# Mutations in a nanobody directed at a putative Se/S carrier protein-like domain

Target sequence: MKKTVFVFGTLTYTQRGREALRRRGILTKIIRTPVQYRNGSCGYSLLVINRVDESVEILRAMNIPVQGVYPADLE

Starting nanobody (VHH): EVQLVESGGGLVQPGGSLRLSCAASGRIDTSYLVGWFRQAPGKGRELVASIVLRSGITYYPDSVEGRFTISRDNAKRMVYLQMNSLRAEDTAVYYCAAIRVSGLNPPYAYWGQGTQVTVSS

In silico complex, binder last:
């Protein structure tokens, strides 16, 4: 199980990403973007705990801009 | 190294239907995402449907959901866009585009030449 952080450019894109994954049964959490991964305006990201490869496919299919995909540094 | 050729465009009345085809050749395989985009005069390109070839996962924006259906035939290397209940606003050049699925979000790398769809009385 690889926990992964998906960084978005806006909270709106983060919320759209979360809803798209929820519709397909993939649970996520909106989290504060870890400071080492911030490259711009949004302080929020999606934490994806399971089915990360499928989540990549869904977000790519939706053409939602993802600024970064990083391993989660939990704790 | 991936070539895409669209066909099936034409003139249709409002409420009508068209089926677009995208023939893919070259080094394309199921690791690709294929999207249909459209561009009306004076506007930017807009994604109207996409499909991940391996999984069959699809996406549609609200403007076409329920009216457009994307599908694929991996054995024939074909992707289709069934467009129903067409409206004047759907008039555009339609492009097939492809990119290898990865963890990063690069722009679509391969594009066809486009096929014109005109919805008019």
């Amino acid at each position: 199980m690889k926990k992964t952080v998906f960084v978005f450019g806006t909270l709106t894109y983060t919320q759209r990403g979360r809803e798209a994954l929820r519709r397909r049964g993939i649970l996520t959490k909106i989290i504060r973007t870890p400071v080492q991964y911030r490259n711009g305006s949004c302080g929020y990201s999606l934490l994806v705990i399971n089915r990360v490869d499928e989540s990549v496919e869904i977000l790519r299919a939706m053409n939602i801009p993802v600024q970064g995909v990083y391993p989660a540094d939990l704790e | 190294e991936v070539q895409l050729v669209e066909s099936g465009g034409g003139l249709v009345q409002p409420g009508g239907s068209l089926r677009l085809s995208c023939a893919a050749s070259g080094r394309i395989d199921t690791s690709y995402l294929v999207g249909w985009f459209r561009q009306a005069p004076g506007k930017g390109r807009e994604l109207v449907a996409s499909i991940v070839l391996r999984s069959g996962i699809t996406y549609y924006p609200d403007s076409v959901e329920g009216r457009f259906t994307i599908s694929r035939d991996n054995a024939k290397r074909m992707v289709y866009l069934q467009m129903n209940s067409l409206r004047a606003e759907d008039t555009a050049v339609y492009y097939c585009a492809a990119i290898r699925v990865s963890g990063l979000n690069p722009p679509y790398a391969y594009w066809g030449q486009g096929t014109q769809v005109t919805v008019s009385s």

The target was a putative Se/S carrier protein-like domain-containing protein from Eubacteriales. The site centered on a helical stretch bearing target E57, I58, R60, A61 and M62, together with the following loop and helical R24. The nanobody engaged it mainly through CDR2, with further contacts from CDR1 and CDR3.

All structures and binding effects described here were computed, and none was measured. Residues are numbered sequentially along each chain, not by an antibody scheme. Every mutation was made in the binder, on the best design so far.

## 1. Y108T

Binder Y108, in CDR3, only grazed target N63. Replacing it with threonine was predicted to diminish binding sharply, and the mutant was discarded. No reliable pose emerged. So light a contact does not explain the loss, although the aromatic ring may have supported the CDR3 loop itself.

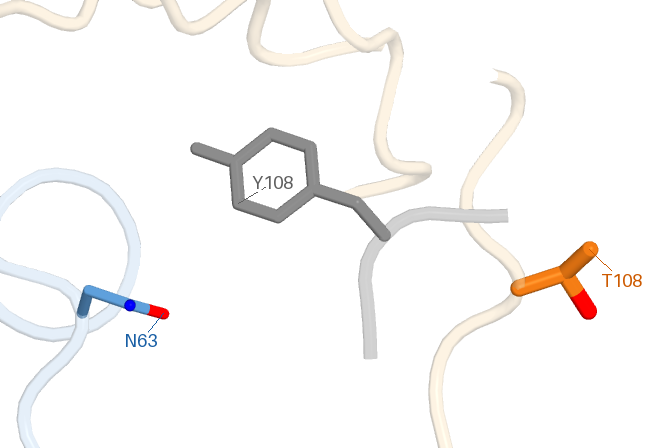
Y108T superposed on the earlier design's pose near target N63, with the old side chain in gray, the new one in orange and target residues in blue. These views use one predicted model apiece and draw its polar contacts as dashes; a bond that most other predictions lack is treated as absent in the text.

## 2. Y108L

The same tyrosine, at the edge of target N63, was changed to leucine. Computed binding again fell steeply, and the starting design was retained. This mutant could not be placed with confidence either. Neither a small polar nor a larger aliphatic side chain replaced tyrosine, suggesting a need for its size or flat ring.

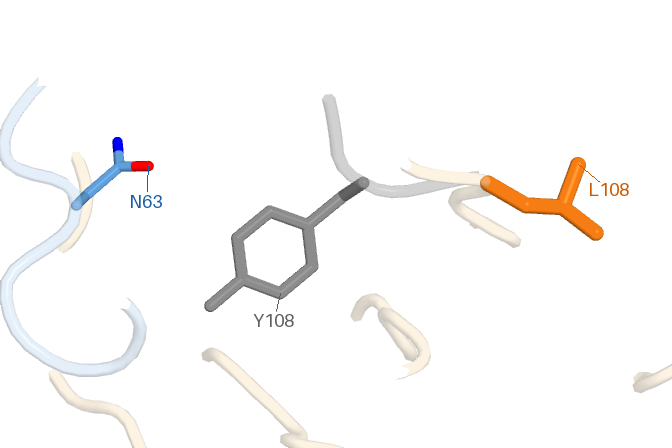
Y108L superposed on the earlier design's pose, with target N63.

## 3. S55E

In CDR2, binder S55 formed a hydrogen bond with target E57. Glutamate here was predicted to be strongly deleterious and was not kept. The model found no dependable binding arrangement. The mutation exchanged a hydrogen-bond donor for a negative charge facing another carboxylate, so repulsion was a likely cause.

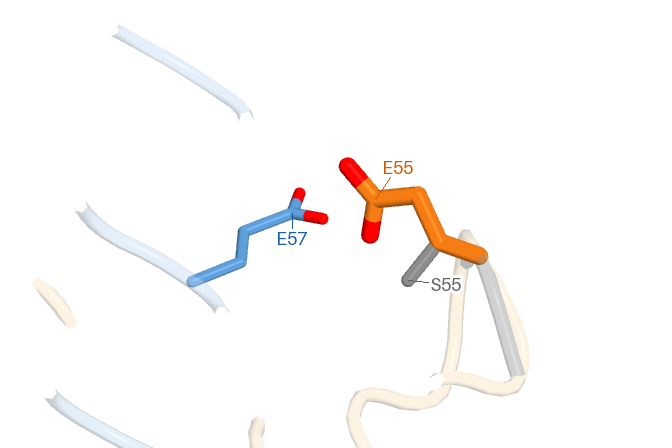
S55E superposed on the earlier design's pose, with target E57.

## 4. G103A

Binder G103, in CDR3, lay in marginal contact with target V56 and V69. The alanine mutant was more likely to bind, by the model, and became the best design so far. The backbone of A103 now hydrogen-bonded to target R60, and binder L104 gained packing against target G68. Alanine permits fewer backbone conformations than glycine and may have steadied the loop in a shape suited to these contacts.

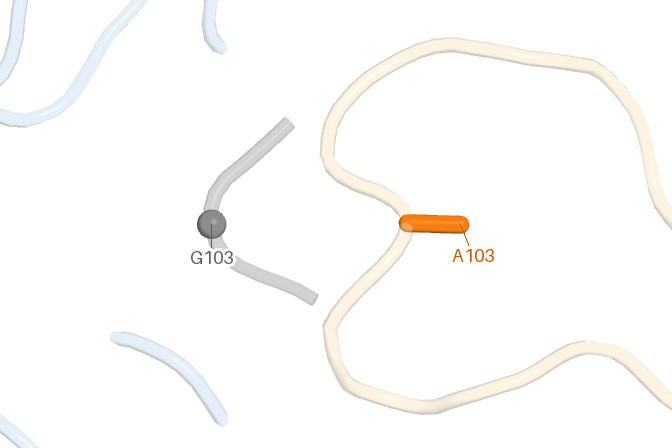
G103A with the old binder superposed on the new pose, where no target residue is near enough to be drawn.

## 5. L33V+I99V

Binder L33 in CDR1 packed against target R60 and A61, while binder I99 in CDR3 rested on R60. Shortening both to valine was predicted to boost binding, and the pair was carried forward. Each valine still packed on R60, but position 33 no longer reached A61. Smaller hydrophobic groups may have accommodated the long arginine side chain better, though this mutant could not apportion the effect between them.

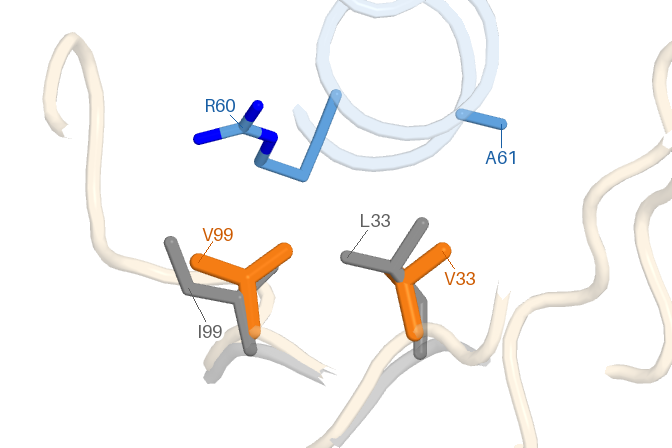
L33V+I99V, with target R60 and A61.

## 6. Y59M

The ring of binder Y59, in CDR2, lay against target A61 and M62. With methionine in its place, computed binding went down markedly, so tyrosine stayed. M59 preserved that packing and also reached target R24, but binder I57 lost contact with target I58. The flexible side chain may have shifted how CDR2 sat on the helix.

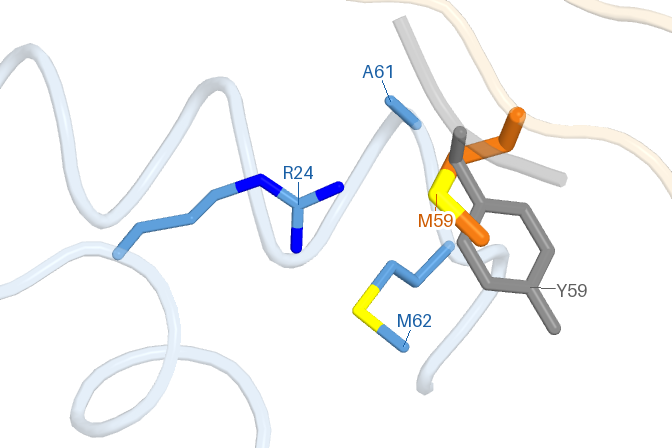
Y59M, with target R24, A61 and M62.

## 7. S55M+N105G

Binder S55 hydrogen-bonded to target E57, and binder N105 in CDR3 brushed target R60, P65 and V66. Changing them to methionine and glycine, respectively, was predicted to be deleterious, and neither mutation was kept.

M55 packed against target E54 and E57 without the hydrogen bond, while the G105 backbone bonded to R60. Binder L104 lost its main-chain hydrogen bond with target V66 and its packing on target G68 and V69. The missing polar partner for E57, a looser CDR3, or both could have been responsible.

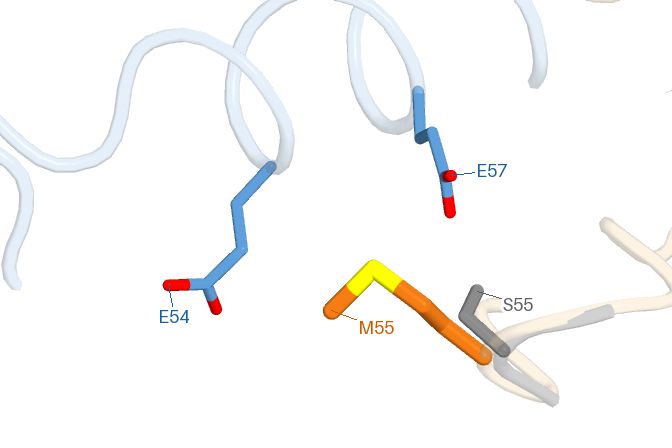
S55M, with target E54 and E57.

## 8. V52D

Binder V52, in CDR2, packed against target E57. The aspartate mutant was far less likely to bind, by the model, and was set aside. Its pose could not be established. As with S55E, an acid had been placed beside E57, and charge repulsion probably compounded the loss of nonpolar packing.

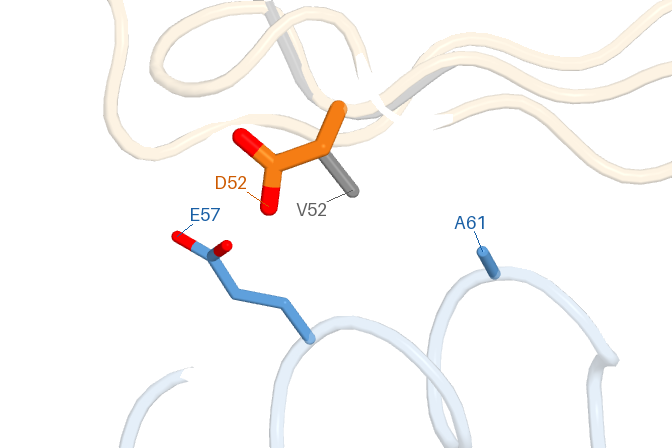
V52D superposed on the earlier design's pose, with target E57 and A61.

## 9. A103S

Binder A103 engaged target R60 through a backbone hydrogen bond. Serine was predicted to be neutral, and alanine was retained. S103 made the same bond, as expected for an interaction that does not use the side chain. Binder L104 lost its main-chain bond with target V66, apparently at little cost.

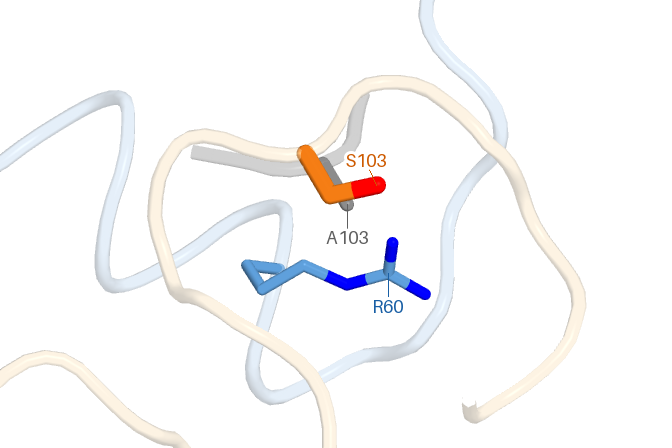
A103S, with target R60.

## 10. V33M+Y59N

Binder V33 packed on target R60, and binder Y59 on target A61 and M62. Introducing methionine at 33 and asparagine at 59 was predicted to diminish binding greatly, and the best design so far stood.

M33 still lay against R60, but N59 only skimmed target A61 and N63. Binder S50 lost its hydrogen bond and packing with A61, and the backbone of binder T58 released target R24. New packing appeared from binder I57 onto R24 and A61, and from binder V101 onto R60. CDR2 seemed to have settled differently, an effect that could not be assigned to either mutation alone.

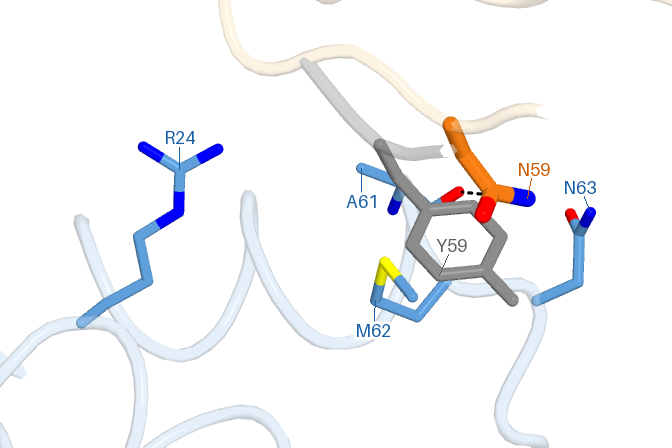
Y59N, with target R24, A61, M62 and N63.

## 11. A103D

Binder A103, whose backbone bonded to target R60, was next replaced by aspartate. Computed binding was essentially unchanged, and the mutation was not adopted. The backbone bond persisted, and no salt bridge formed despite the nearby arginine. The similar behavior of alanine, serine and aspartate suggested that restraining the backbone mattered more than side-chain chemistry.

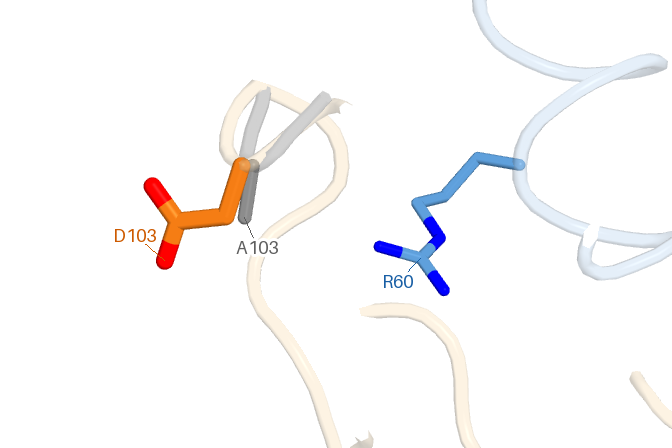
A103D, with target R60.

## 12. V101I

In CDR3, binder V101 packed against target E57. The isoleucine mutant was about as likely to bind, by the model, so valine remained. I101 made the same contact, and its extra methylene group evidently fitted without finding a new partner.

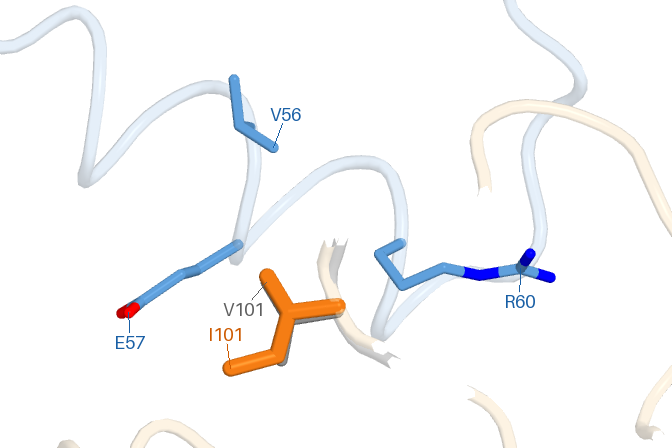
V101I, with target V56, E57 and R60.

## 13. S50N+V52F

Binder S50, in CDR2, packed on target A61 and hydrogen-bonded to its backbone, while binder V52 lay against target E57. Asparagine at 50 together with phenylalanine at 52 was predicted to be severely deleterious, and both were dropped. No convincing complex was obtained. Each mutation added bulk close to the helix, making crowding plausible, but their separate effects were unknown.

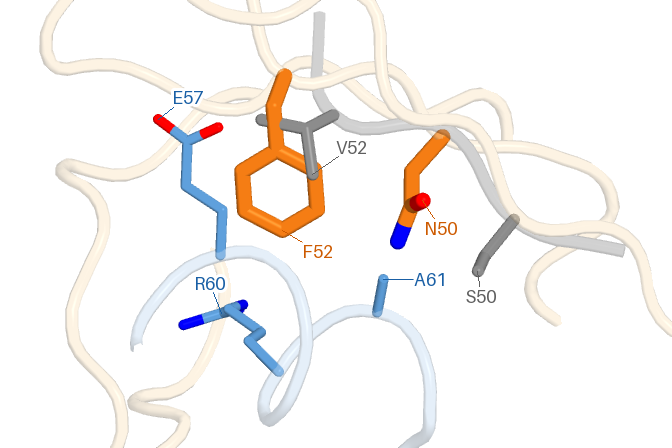
S50N+V52F, with target E57, R60 and A61.

## 14. V33L

Binder V33, which packed on target R60, was returned to the original leucine while V99 remained. Computed binding went down, and valine was kept.

L33 regained contact with target A61. Binder A103 gained packing on target V69, and binder N105 packed on R60 and bonded to the backbone of target I64. However, binder S50 no longer packed on A61, binder V99 left R60, and binder L104 lost its main-chain bond with target V66. The longer side chain may have displaced its neighbors. This reversion indicated that valine at 33 contributed to the predicted gain from L33V+I99V.

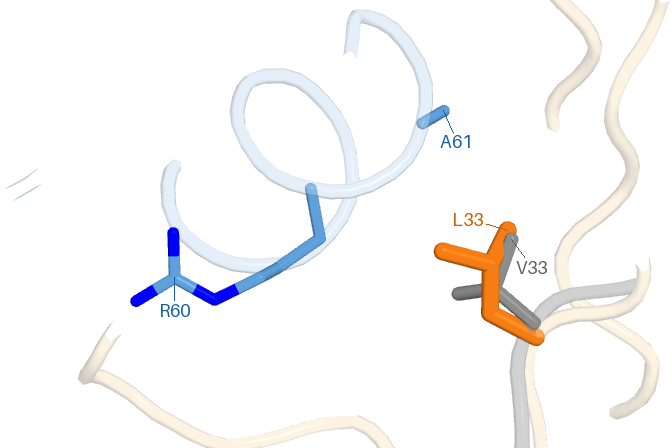
V33L, with target R60 and A61.

## 15. Y59D

Binder Y59, resting on target A61 and M62, was changed to aspartate. This was predicted to diminish binding and was not carried forward. D59 kept contact with both residues and formed a salt bridge with target R24. The ion pair may not have repaid the cost of stripping water from a carboxylate beside nonpolar side chains.

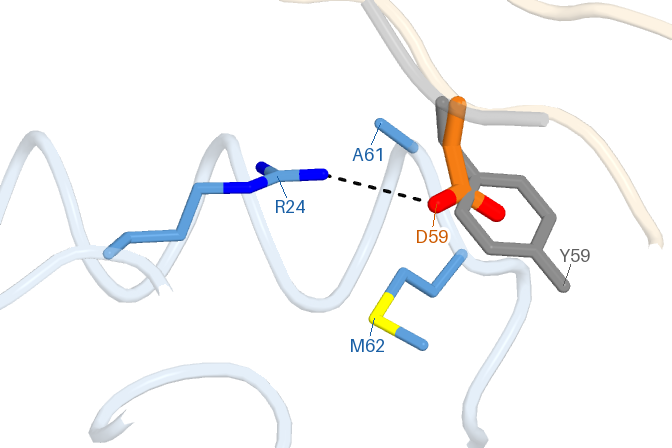
Y59D, with target R24, A61 and M62.

## 16. P106E

The backbone of binder P106, in CDR3, hydrogen-bonded to target R60. Glutamate was predicted to be beneficial, and this mutant became the best design so far.

E106 kept the backbone bond and made no salt bridge. Binder N105 now packed on target V66 and Q67, and binder Y108 on target N63, while binder L104 lost contact with target G68. Removing the proline ring may have let CDR3 settle along the target's loop. A negative charge near R60 could also have helped.

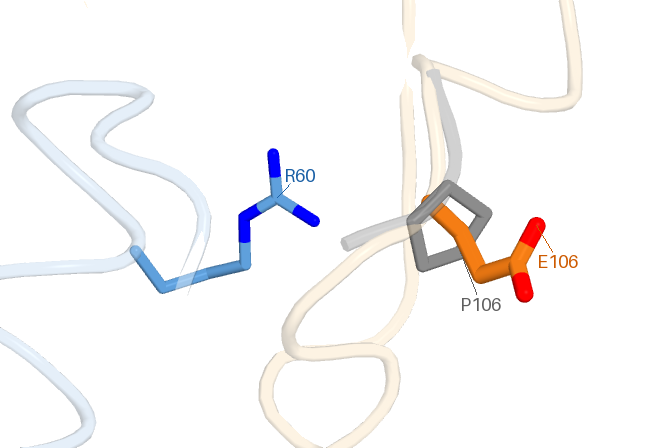
P106E, with target R60.

## 17. Y59G

Glycine was substituted for binder Y59, removing the ring that lay on target A61 and M62. The change was predicted to be neutral, and tyrosine was retained. G59 made only glancing contact with target R24, A61 and M62, while binder D62 gained a salt bridge with target R23. The ring was therefore not indispensable in this background. The new ion pair might have compensated, but the contacts did not clearly explain why glycine was tolerated when methionine and aspartate had not been.

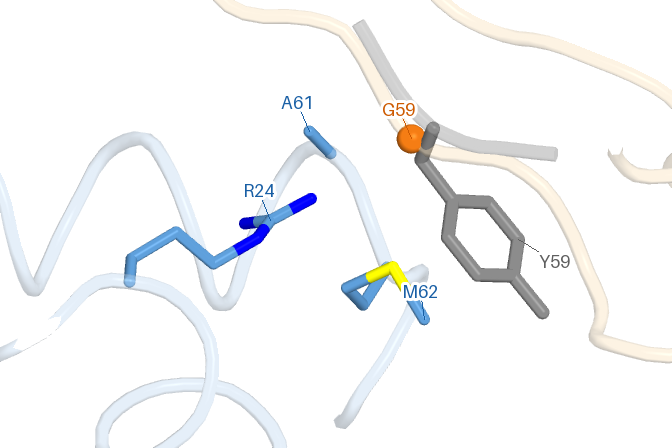
Y59G, with target R24, A61 and M62.

## 18. S55H

Binder S55, the hydrogen-bond partner of target E57, was changed to histidine. Computed binding stayed about level, and serine was kept. H55 preserved the bond and added packing against E57. Together with the glutamate and methionine mutants, this suggested that the ability to donate a hydrogen bond mattered more here than size.

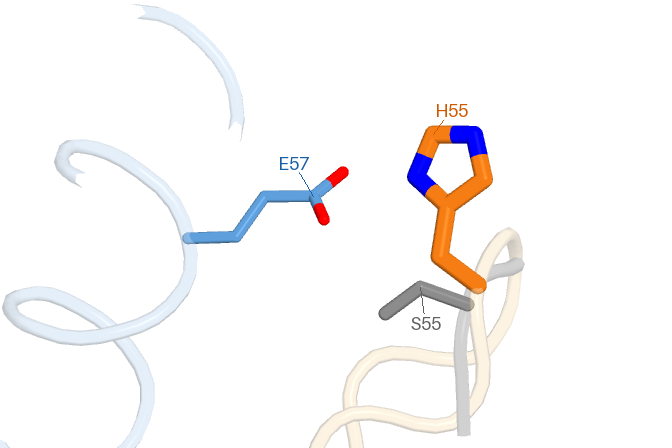
S55H, with target E57.

## 19. Y59L

Leucine replaced binder Y59 over target A61 and M62. By the model, this mutant was much less likely to bind, and it was discarded.

L59 packed on target R24, A61 and M62, and binder V33 gained contact with A61. The salt bridge between binder D62 and target R23 also reappeared, so it did not by itself ensure tolerance. As with methionine, binder I57 lost its packing on target I58. These nonaromatic hydrophobic side chains may have disturbed the seating of CDR2 in a way that neither tyrosine nor glycine did.

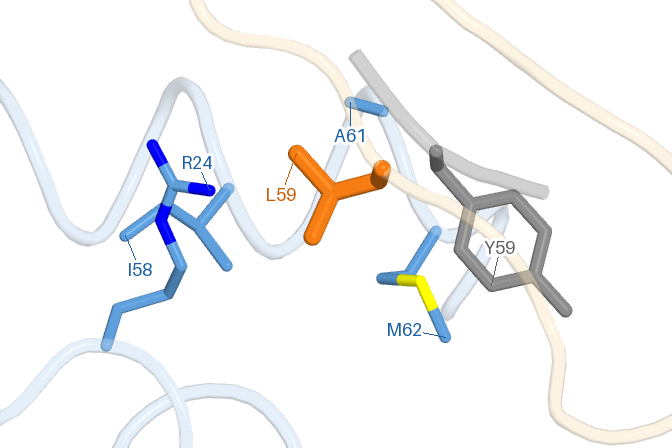
Y59L, with target R24, I58, A61 and M62.

## The resulting design

The best design overall carried L33V+I99V+G103A+P106E. It was predicted to bind far better than the starting nanobody, and its interface was modelled with confidence.

Final sequence: EVQLVESGGGLVQPGGSLRLSCAASGRIDTSYVVGWFRQAPGKGRELVASIVLRSGITYYPDSVEGRFTISRDNAKRMVYLQMNSLRAEDTAVYYCAAVRVSALNEPYAYWGQGTQVTVSS

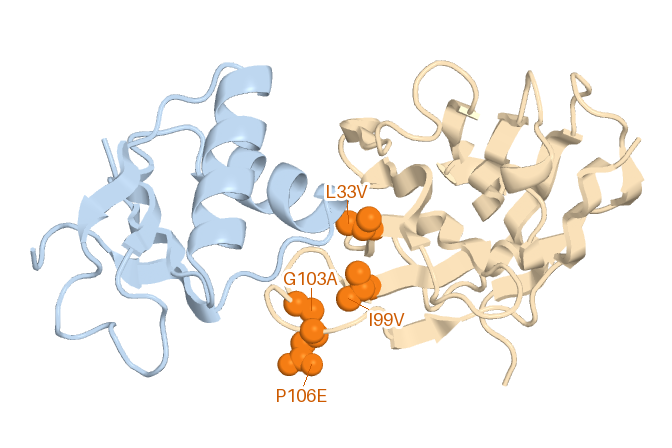
The whole final complex, with the target in pale blue, the binder in pale orange and side chains that differ from the start as orange spheres.

## What the predictions favor

Around target R60, the predictions favored compact hydrophobic packing combined with backbone hydrogen bonds. Binder V33 and V99 supplied the packing, with valine preferred to leucine at 33 and the change at 99 never tested alone. Binder positions 103 and 106 supplied the bonds. Alanine was preferred to glycine at 103, where serine and aspartate served about equally, and glutamate was preferred to proline at 106.

Target E57 was best met by a hydrogen-bond donor, serine or histidine, at binder position 55, with valine at 52 and valine or isoleucine at 101. Acids at 52 or 55 were strongly disfavored, as was enlarging 50 and 52 together. In the final model, binder S50 bonded to the backbone of target A61, binder I57 packed on target I58, and the binder T58 backbone held target R24.

Over target A61 and M62, the predictions supported tyrosine at binder position 59 and tolerated glycine, but disfavored methionine, leucine and aspartate despite their added contacts with R24. Along the target's loop and strand, binder L104 engaged V66 and V69, binder N105 lay on V66 and Q67, and binder Y108 met N63. The predictions argued strongly against threonine or leucine at 108, even though the tyrosine's initial contact with the target had been slight.